Editing a minibinder against a bacterial death domain-containing protein

The target is a death domain-containing protein from bacteria.

Target sequence: MPAVVVANEWVETARLFGDPENVITDALRNYSIEQCQQRINQAVAQITGYKQQYHCDYKHFHRAIQIDESFLTQIEAQNPLWEEDTMEWEYWLEEQQVWLNRLGDILRR

Starting binder sequence: GVEELKERLLEALERAAEPDSRRVFYELKGEYKAVREEAYERLDPEELREAAELYEILRQILSARRIAREAAAARQ

Folding the sequences together gives this model.
């Protein structure tokens, strides 16, 4: 089992607030929650940008570019990087899901 | 494994203008997703970096395919 050395100054600081082991554990939990939230927020911002740019959610967009020739023609005329956008939009949806899962795991502890 | 996939991605990048480049791209993207999924499961920093590199090559292939299509259209 891996161990991490914590400088004595931080152990003594933690002691000001309670049992050092519990204080440090709670601090890491809170930090981890905040880090997950930041990554979720980043993904949501990207996804929201694509929804606004393309006027639909990804599920509709992905299906429409495959079966709706009029939609695709309009998209290509207005969005020269639409294929790159498709890949990035999908990437951020997957990132959102990964970090939501990790946040859920932390919260269940 | 990952080095073989990287070599295939770089080869696909060189051949982005070929007629079957779209089919090859989606095939390699599927393999990339498996690598990415394992990297997230193991949380190994080196595997995560490798997955990110594969993703970047995929992005370059899409850009190269678009440029090739634009060049072909400009020839009338």
């Amino acid at each position: 089992m891996p161990a991490v050395v914590v400088a004595n100054e931080w152990v003594e600081t933690a002691r000001l607030f309670g049992d050092p082991e519990n204080v440090i554990t709670d601090a890491l939990r809170n930090y981890s929650i905040e880090q997950c939230q930041q990554r979720i927020n980043q993904a949501v911002a990207q996804i929201t940008g694509y929804k606004q740019q393309y006027h639909c959610d990804y599920k509709h967009f992905h299906r429409a570019i495959q079966i709706d020739e009029s939609f695709l023609t309009q998209i290509e005329a207005q969005n020269p990087l639409w294929e790159e956008d498709t890949m990035e939009w999908e990437y951020w949806l997957e990132e959102q899901q990964v970090w939501l899962n990790r946040l859920g795991d932390i919260l269940r502890r | 494994g990952v080095e073989e996939l990287k070599e295939r991605l770089l080869e696909a990048l060189e051949r982005a203008a070929e007629p079957d480049s779209r089919r090859v791209f989606y095939e390699l993207k599927g393999e990339y997703k498996a690598v990415r999924e394992e990297a997230y499961e193991r949380l190994d920093p080196e595997e995560l970096r490798e997955a990110a590199e594969l993703y970047e090559i995929l992005r370059q292939i899409l850009s190269a395919r678009r440029i090739a299509r634009e060049a072909a259209a400009a020839r009338q």

All structures and outcomes here were computed by a prediction model, not measured, and may not reflect real binding.

The first trial made the edit Arg36→Trp in the binder's second helix, where the arginine formed salt bridges with the target's Glu94 and Glu95. After this edit, the binder was predicted to bind far more loosely. The model could not place it reliably on the target, probably because a bulky, neutral ring cannot pair with acidic side chains. The starting design remained the running best.

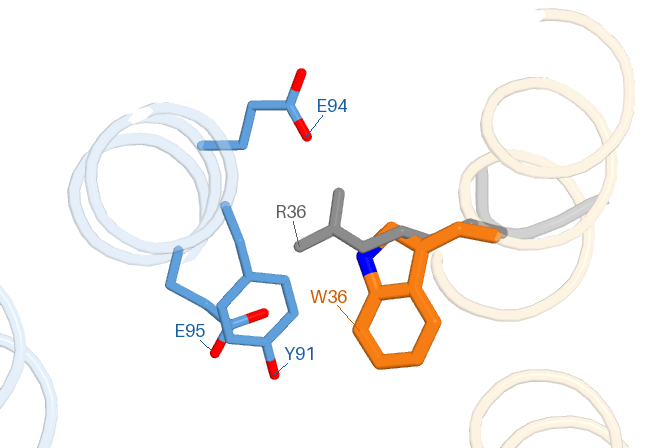
Arg36→Trp, overlaid on the earlier pose near the target's Tyr91, Glu94 and Glu95, with the old side chain gray, the new one orange and target residues blue. Here and below, any dashes link polar atoms that lie close in one sampled model; the discussion ignores those that don't recur across predictions.

Next came Lys33→Phe, one turn earlier on that helix, where the lysine paired with the target's Glu90 and Glu94. With this edit, the binder was expected to bind less tightly, and it was dropped. No dependable arrangement emerged, which suggests that these glutamates also need a positive partner.

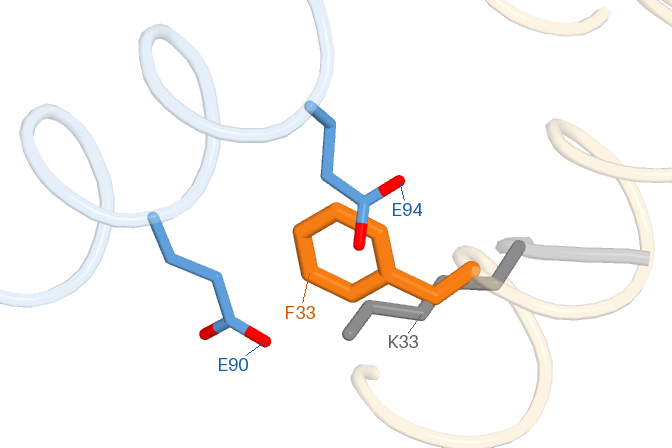
Lys33→Phe beside the target's Glu90 and Glu94.

Leu58→Lys changed a residue of the binder's third helix that rested against the target's Met87. With lysine in place, the modelled engagement was far worse than for the running best, and the binder's position became uncertain. Although the surrounding target surface is acidic, this spot is greasy, and burying a charge against it was probably costly. Leucine stayed.

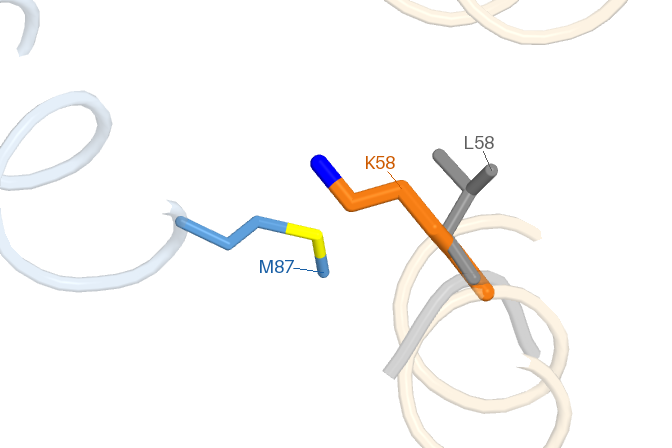
Leu58→Lys, overlaid on the earlier pose near the target's Met87.

Leu43→Phe altered the loop after the binder's second helix, where the leucine only grazed the target's Arg102. The prediction was an improvement on the running best. Phenylalanine lay against the target's Trp99 and Arg102, its larger, flat ring plausibly covering surface that leucine could not reach. This design became the running best.

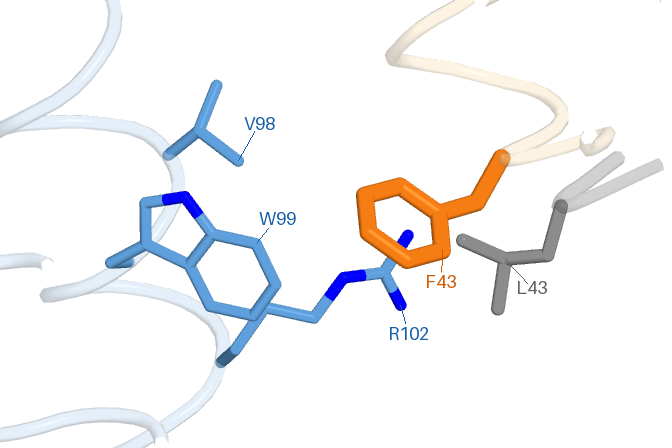
Leu43→Phe near the target's Val98, Trp99 and Arg102.

The next trial combined Lys33→Arg + Arg36→Lys + Tyr40→His on the binder's second helix. Lys33 and Arg36 held their salt bridges, with Arg36 also leaning on the target's Tyr91, while Tyr40 hydrogen-bonded to the target's Glu95 and pressed against it and Val98. The computed result was a probable impairment, and the set was discarded. The salt bridges survived, but Lys36 lost Tyr91. His40 kept Val98 and made a backbone hydrogen bond with the target's Arg102, but lost Glu95. Preserving charge was apparently not enough, though no single edit can be blamed.

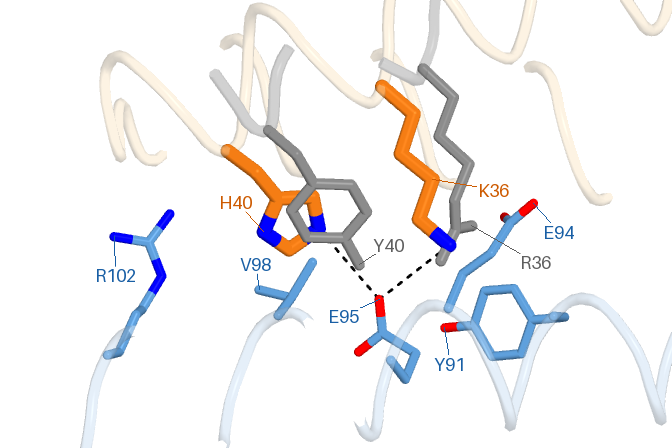
Tyr40→His and Arg36→Lys near the target's Tyr91, Glu94, Glu95, Val98 and Arg102.

Gly1→Ser changed the binder's first residue, which had no lasting contact with the target. Afterwards, the binder was predicted to bind about as before. Serine likewise stayed clear of the interface, so it presumably had little to influence. The edit was not kept.

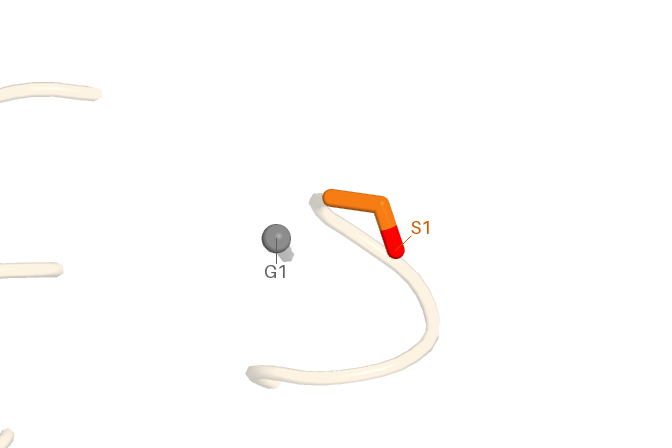
Gly1→Ser, with no target residue close enough to draw.

Gly30→Pro + Glu47→Leu changed positions in the binder's second and third helices, neither in steady contact with the target. With this pair, the binder was expected to bind more tightly, and it became the running best. The new residues made no steady contact either. Elsewhere, the binder's Arg36 gained packing against Glu95 and its Tyr40 a backbone hydrogen bond with Arg102, while its Phe43 lost Trp99 and its Tyr55 stopped packing against Glu88. A small shift in the helices may be responsible. Proline usually strains a helix, and its effect was not separated from leucine's.

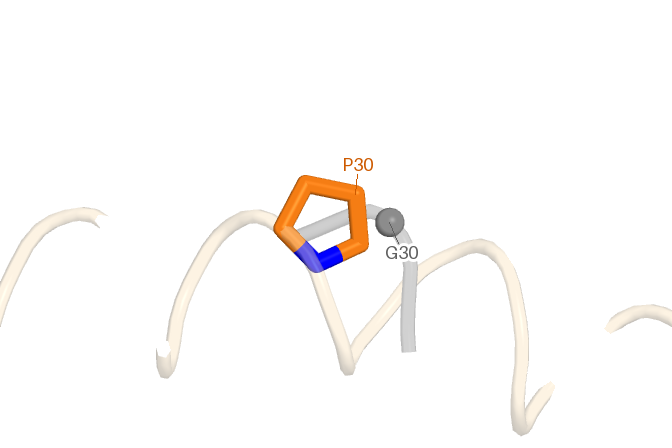
Gly30→Pro, with no target residue close enough to draw.

Phe25→Ala shortened a side chain in the binder's second helix that lay against the target's Met87. With alanine in place, the target was predicted to be engaged less well than by the running best. Alanine no longer reached the methionine, and a new salt bridge from the binder's Arg22 to the target's Glu83 seemingly could not make up for the lost hydrophobic cover. Phenylalanine stayed.

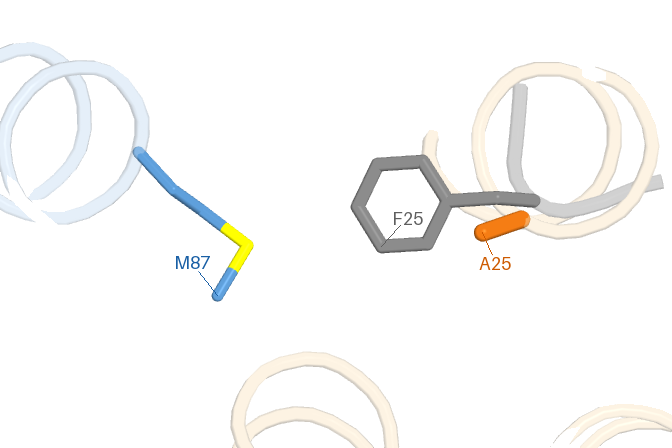
Phe25→Ala beside the target's Met87.

Arg36→Met returned to the binder's central arginine, which by now packed against the target's Tyr91 and Glu95, hydrogen-bonded to the Tyr91 backbone and paired with Glu94 and Glu95. The prediction was a large regression from the running best, so the edit was dropped. The model found no trustworthy placement. Methionine is long and flexible like arginine, which points to the missing charge and hydrogen bonding as the problem, more than tryptophan's bulk earlier.

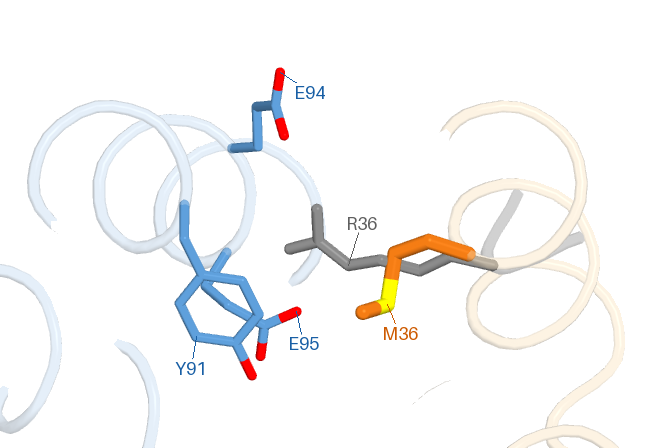
Arg36→Met, overlaid on the earlier pose near the target's Tyr91, Glu94 and Glu95.

Ser63→His enlarged a residue in the binder's third helix that just brushed the target's Glu84. In the model this was a probable impairment, and serine was retained. Histidine also only brushed Glu84, so the contacts do not explain the decline.

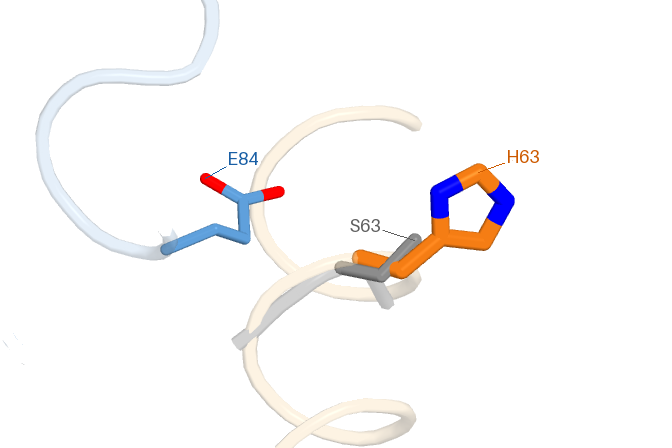
Ser63→His beside the target's Glu84.

Phe43→Leu + Leu58→Ile + Arg66→Met followed. The binder's Phe43 rested on the target's Arg102 and its Leu58 on Met87, while Arg66, in the third helix, lay against the target's loop residue Leu81 and paired with Glu84. After these edits, the binder was predicted to bind far more loosely, with no reliable position on the target. The set undid an earlier gain, reshaped a hydrophobic contact and removed a charge, and any of these could have contributed. None was kept.

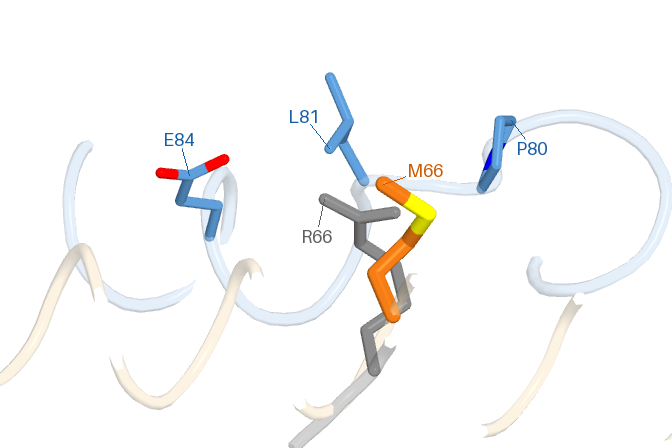
Arg66→Met near the target's Pro80, Leu81 and Glu84.

Phe43→Met + Arg65→Ser + Arg66→Ala changed the same loop position and neighbouring arginines on the third helix. Beforehand, Phe43 and Arg66 had the contacts just described, and Arg65 paired with the target's Glu83. With these edits, the binder was expected to bind much less tightly, and they were discarded. Met43 scarcely reached Arg102, Ser65 lost contact, and Ala66 only grazed the target's Pro80 and Leu81. The binder's Arg22 and Tyr26 picked up Glu83, but that apparently did not offset weakening both ends of the interface.

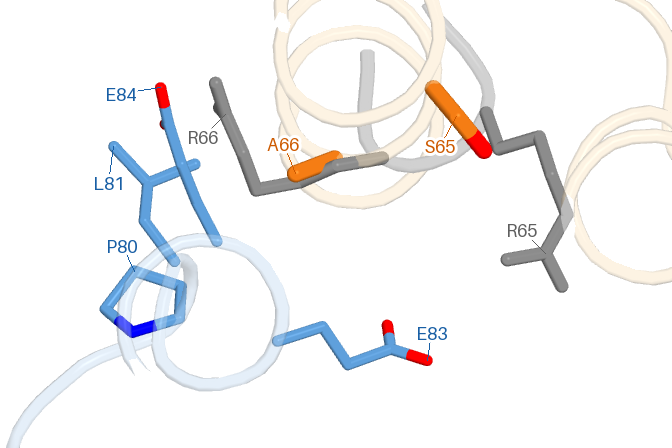
Arg66→Ala and Arg65→Ser near the target's Pro80, Leu81, Glu83 and Glu84.

Arg36→Leu + Tyr55→Trp + Arg66→Tyr replaced both arginines, with their contacts as above, and a third-helix tyrosine that lay against the target's Met87 and Tyr91 and hydrogen-bonded to Glu88. With these in place, modelled engagement was far worse than for the running best, which stood. The binder could not be positioned with confidence. Judging from the single edits at position 36, losing that arginine may have sufficed, so little can be concluded about the other changes.

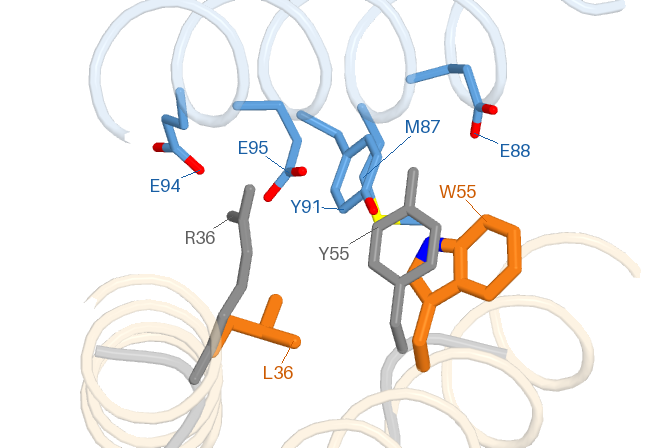
Tyr55→Trp and Arg36→Leu, overlaid on the earlier pose near the target's Met87, Glu88, Tyr91, Glu94 and Glu95.

Leu9→Ile + Ala17→Ser + Gln60→Glu changed the binder's first helix, the loop after it and the third helix, all at positions without steady target contact. The prediction was an improvement, and this design became the running best. The new side chains also stayed off the target, but the binder's Ser63 gained a hydrogen bond to Glu84 while its Tyr55 lost the one to Glu88. The benefit was probably indirect and cannot be assigned to one edit.

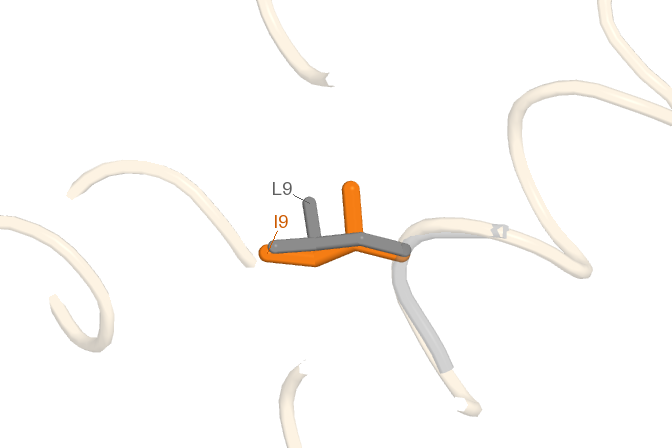
Leu9→Ile, with no target residue close enough to draw.

Arg36→Glu + Arg59→Lys changed the arginine facing the target's Tyr91, Glu94 and Glu95, along with a third-helix arginine that lay on Met87 and paired with Glu88. The computed result was a probable severe impairment, with no dependable placement, and the pair was dropped. Glutamate at position 36 would be expected to repel the target's glutamates. The milder lysine swap was not tested alone.

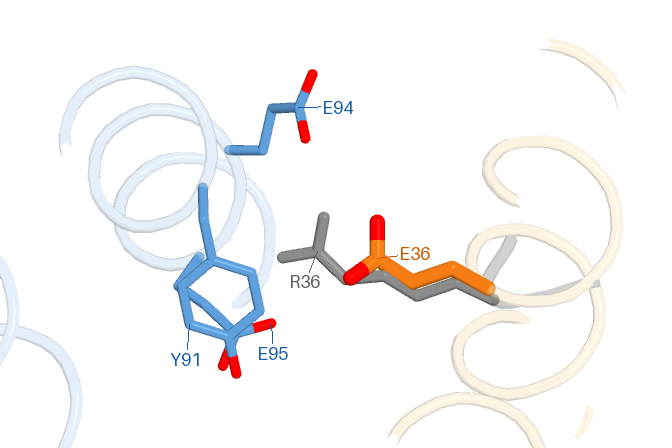
Arg36→Glu, overlaid on the earlier pose near the target's Tyr91, Glu94 and Glu95.

Phe25→Ser + Leu62→Trp changed binder residues that both touched the target's Met87, with Leu62, on the third helix, also lying against Glu84. After these edits, the binder was predicted to bind far more loosely, and they were not kept. Its position became uncertain. Serine probably uncovered the methionine as alanine had, and tryptophan may have added crowding.

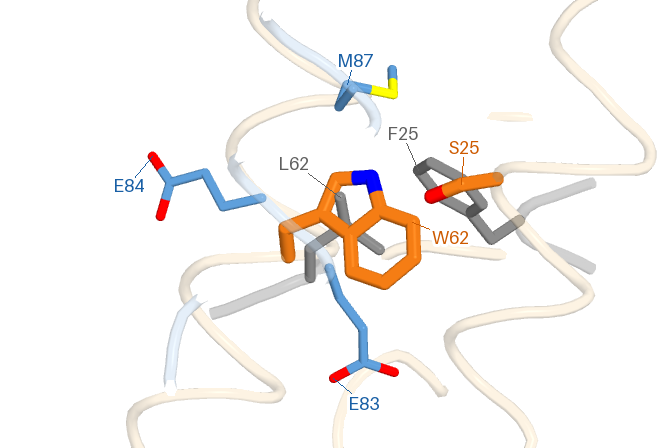
Leu62→Trp and Phe25→Ser near the target's Glu83, Glu84 and Met87.

The best design overall carried Leu9→Ile + Ala17→Ser + Gly30→Pro + Leu43→Phe + Glu47→Leu + Gln60→Glu. It was predicted to bind far better than the starting design, with a confidently modelled interface.

Final binder sequence: GVEELKERILEALERASEPDSRRVFYELKPEYKAVREEAYERFDPELLREAAELYEILREILSARRIAREAAAARQ

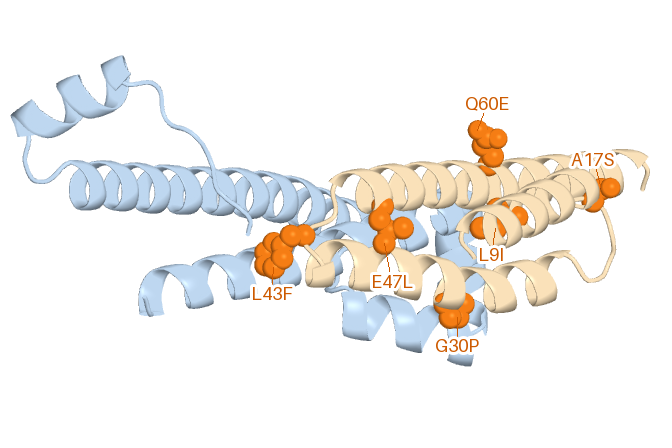
The whole final complex, with the target pale blue, the binder pale orange and side chains that differ from the start shown as orange spheres.

The predictions favor a binder that surrounds the target's Met87 with hydrophobic surface and meets the nearby glutamates with positive charge. The binder's Phe25, Tyr55, Leu58, Leu62 and the stem of Arg59 cover the methionine. Lys29 and Lys33 pair with the target's Glu90, Lys33 and Arg36 with Glu94, Arg36 with Glu95, Arg59 with Glu88, Arg66 with Glu84, and Arg65 and Arg69 with Glu83. Arginine at position 36 has the strongest support, since every variant lacking it fared worse, whereas Lys29 and Arg69 were never varied.

Toward the target's Val98, Trp99 and Arg102, the predictions favor the aromatic Tyr40 and Phe43, and beside Glu84 they favor serine over histidine at position 63. They argue against neutral or acidic replacements at positions 33 and 36, a charge at 58 and a small side chain at 25. With those anchors intact, edits away from the interface may bring further predicted gains.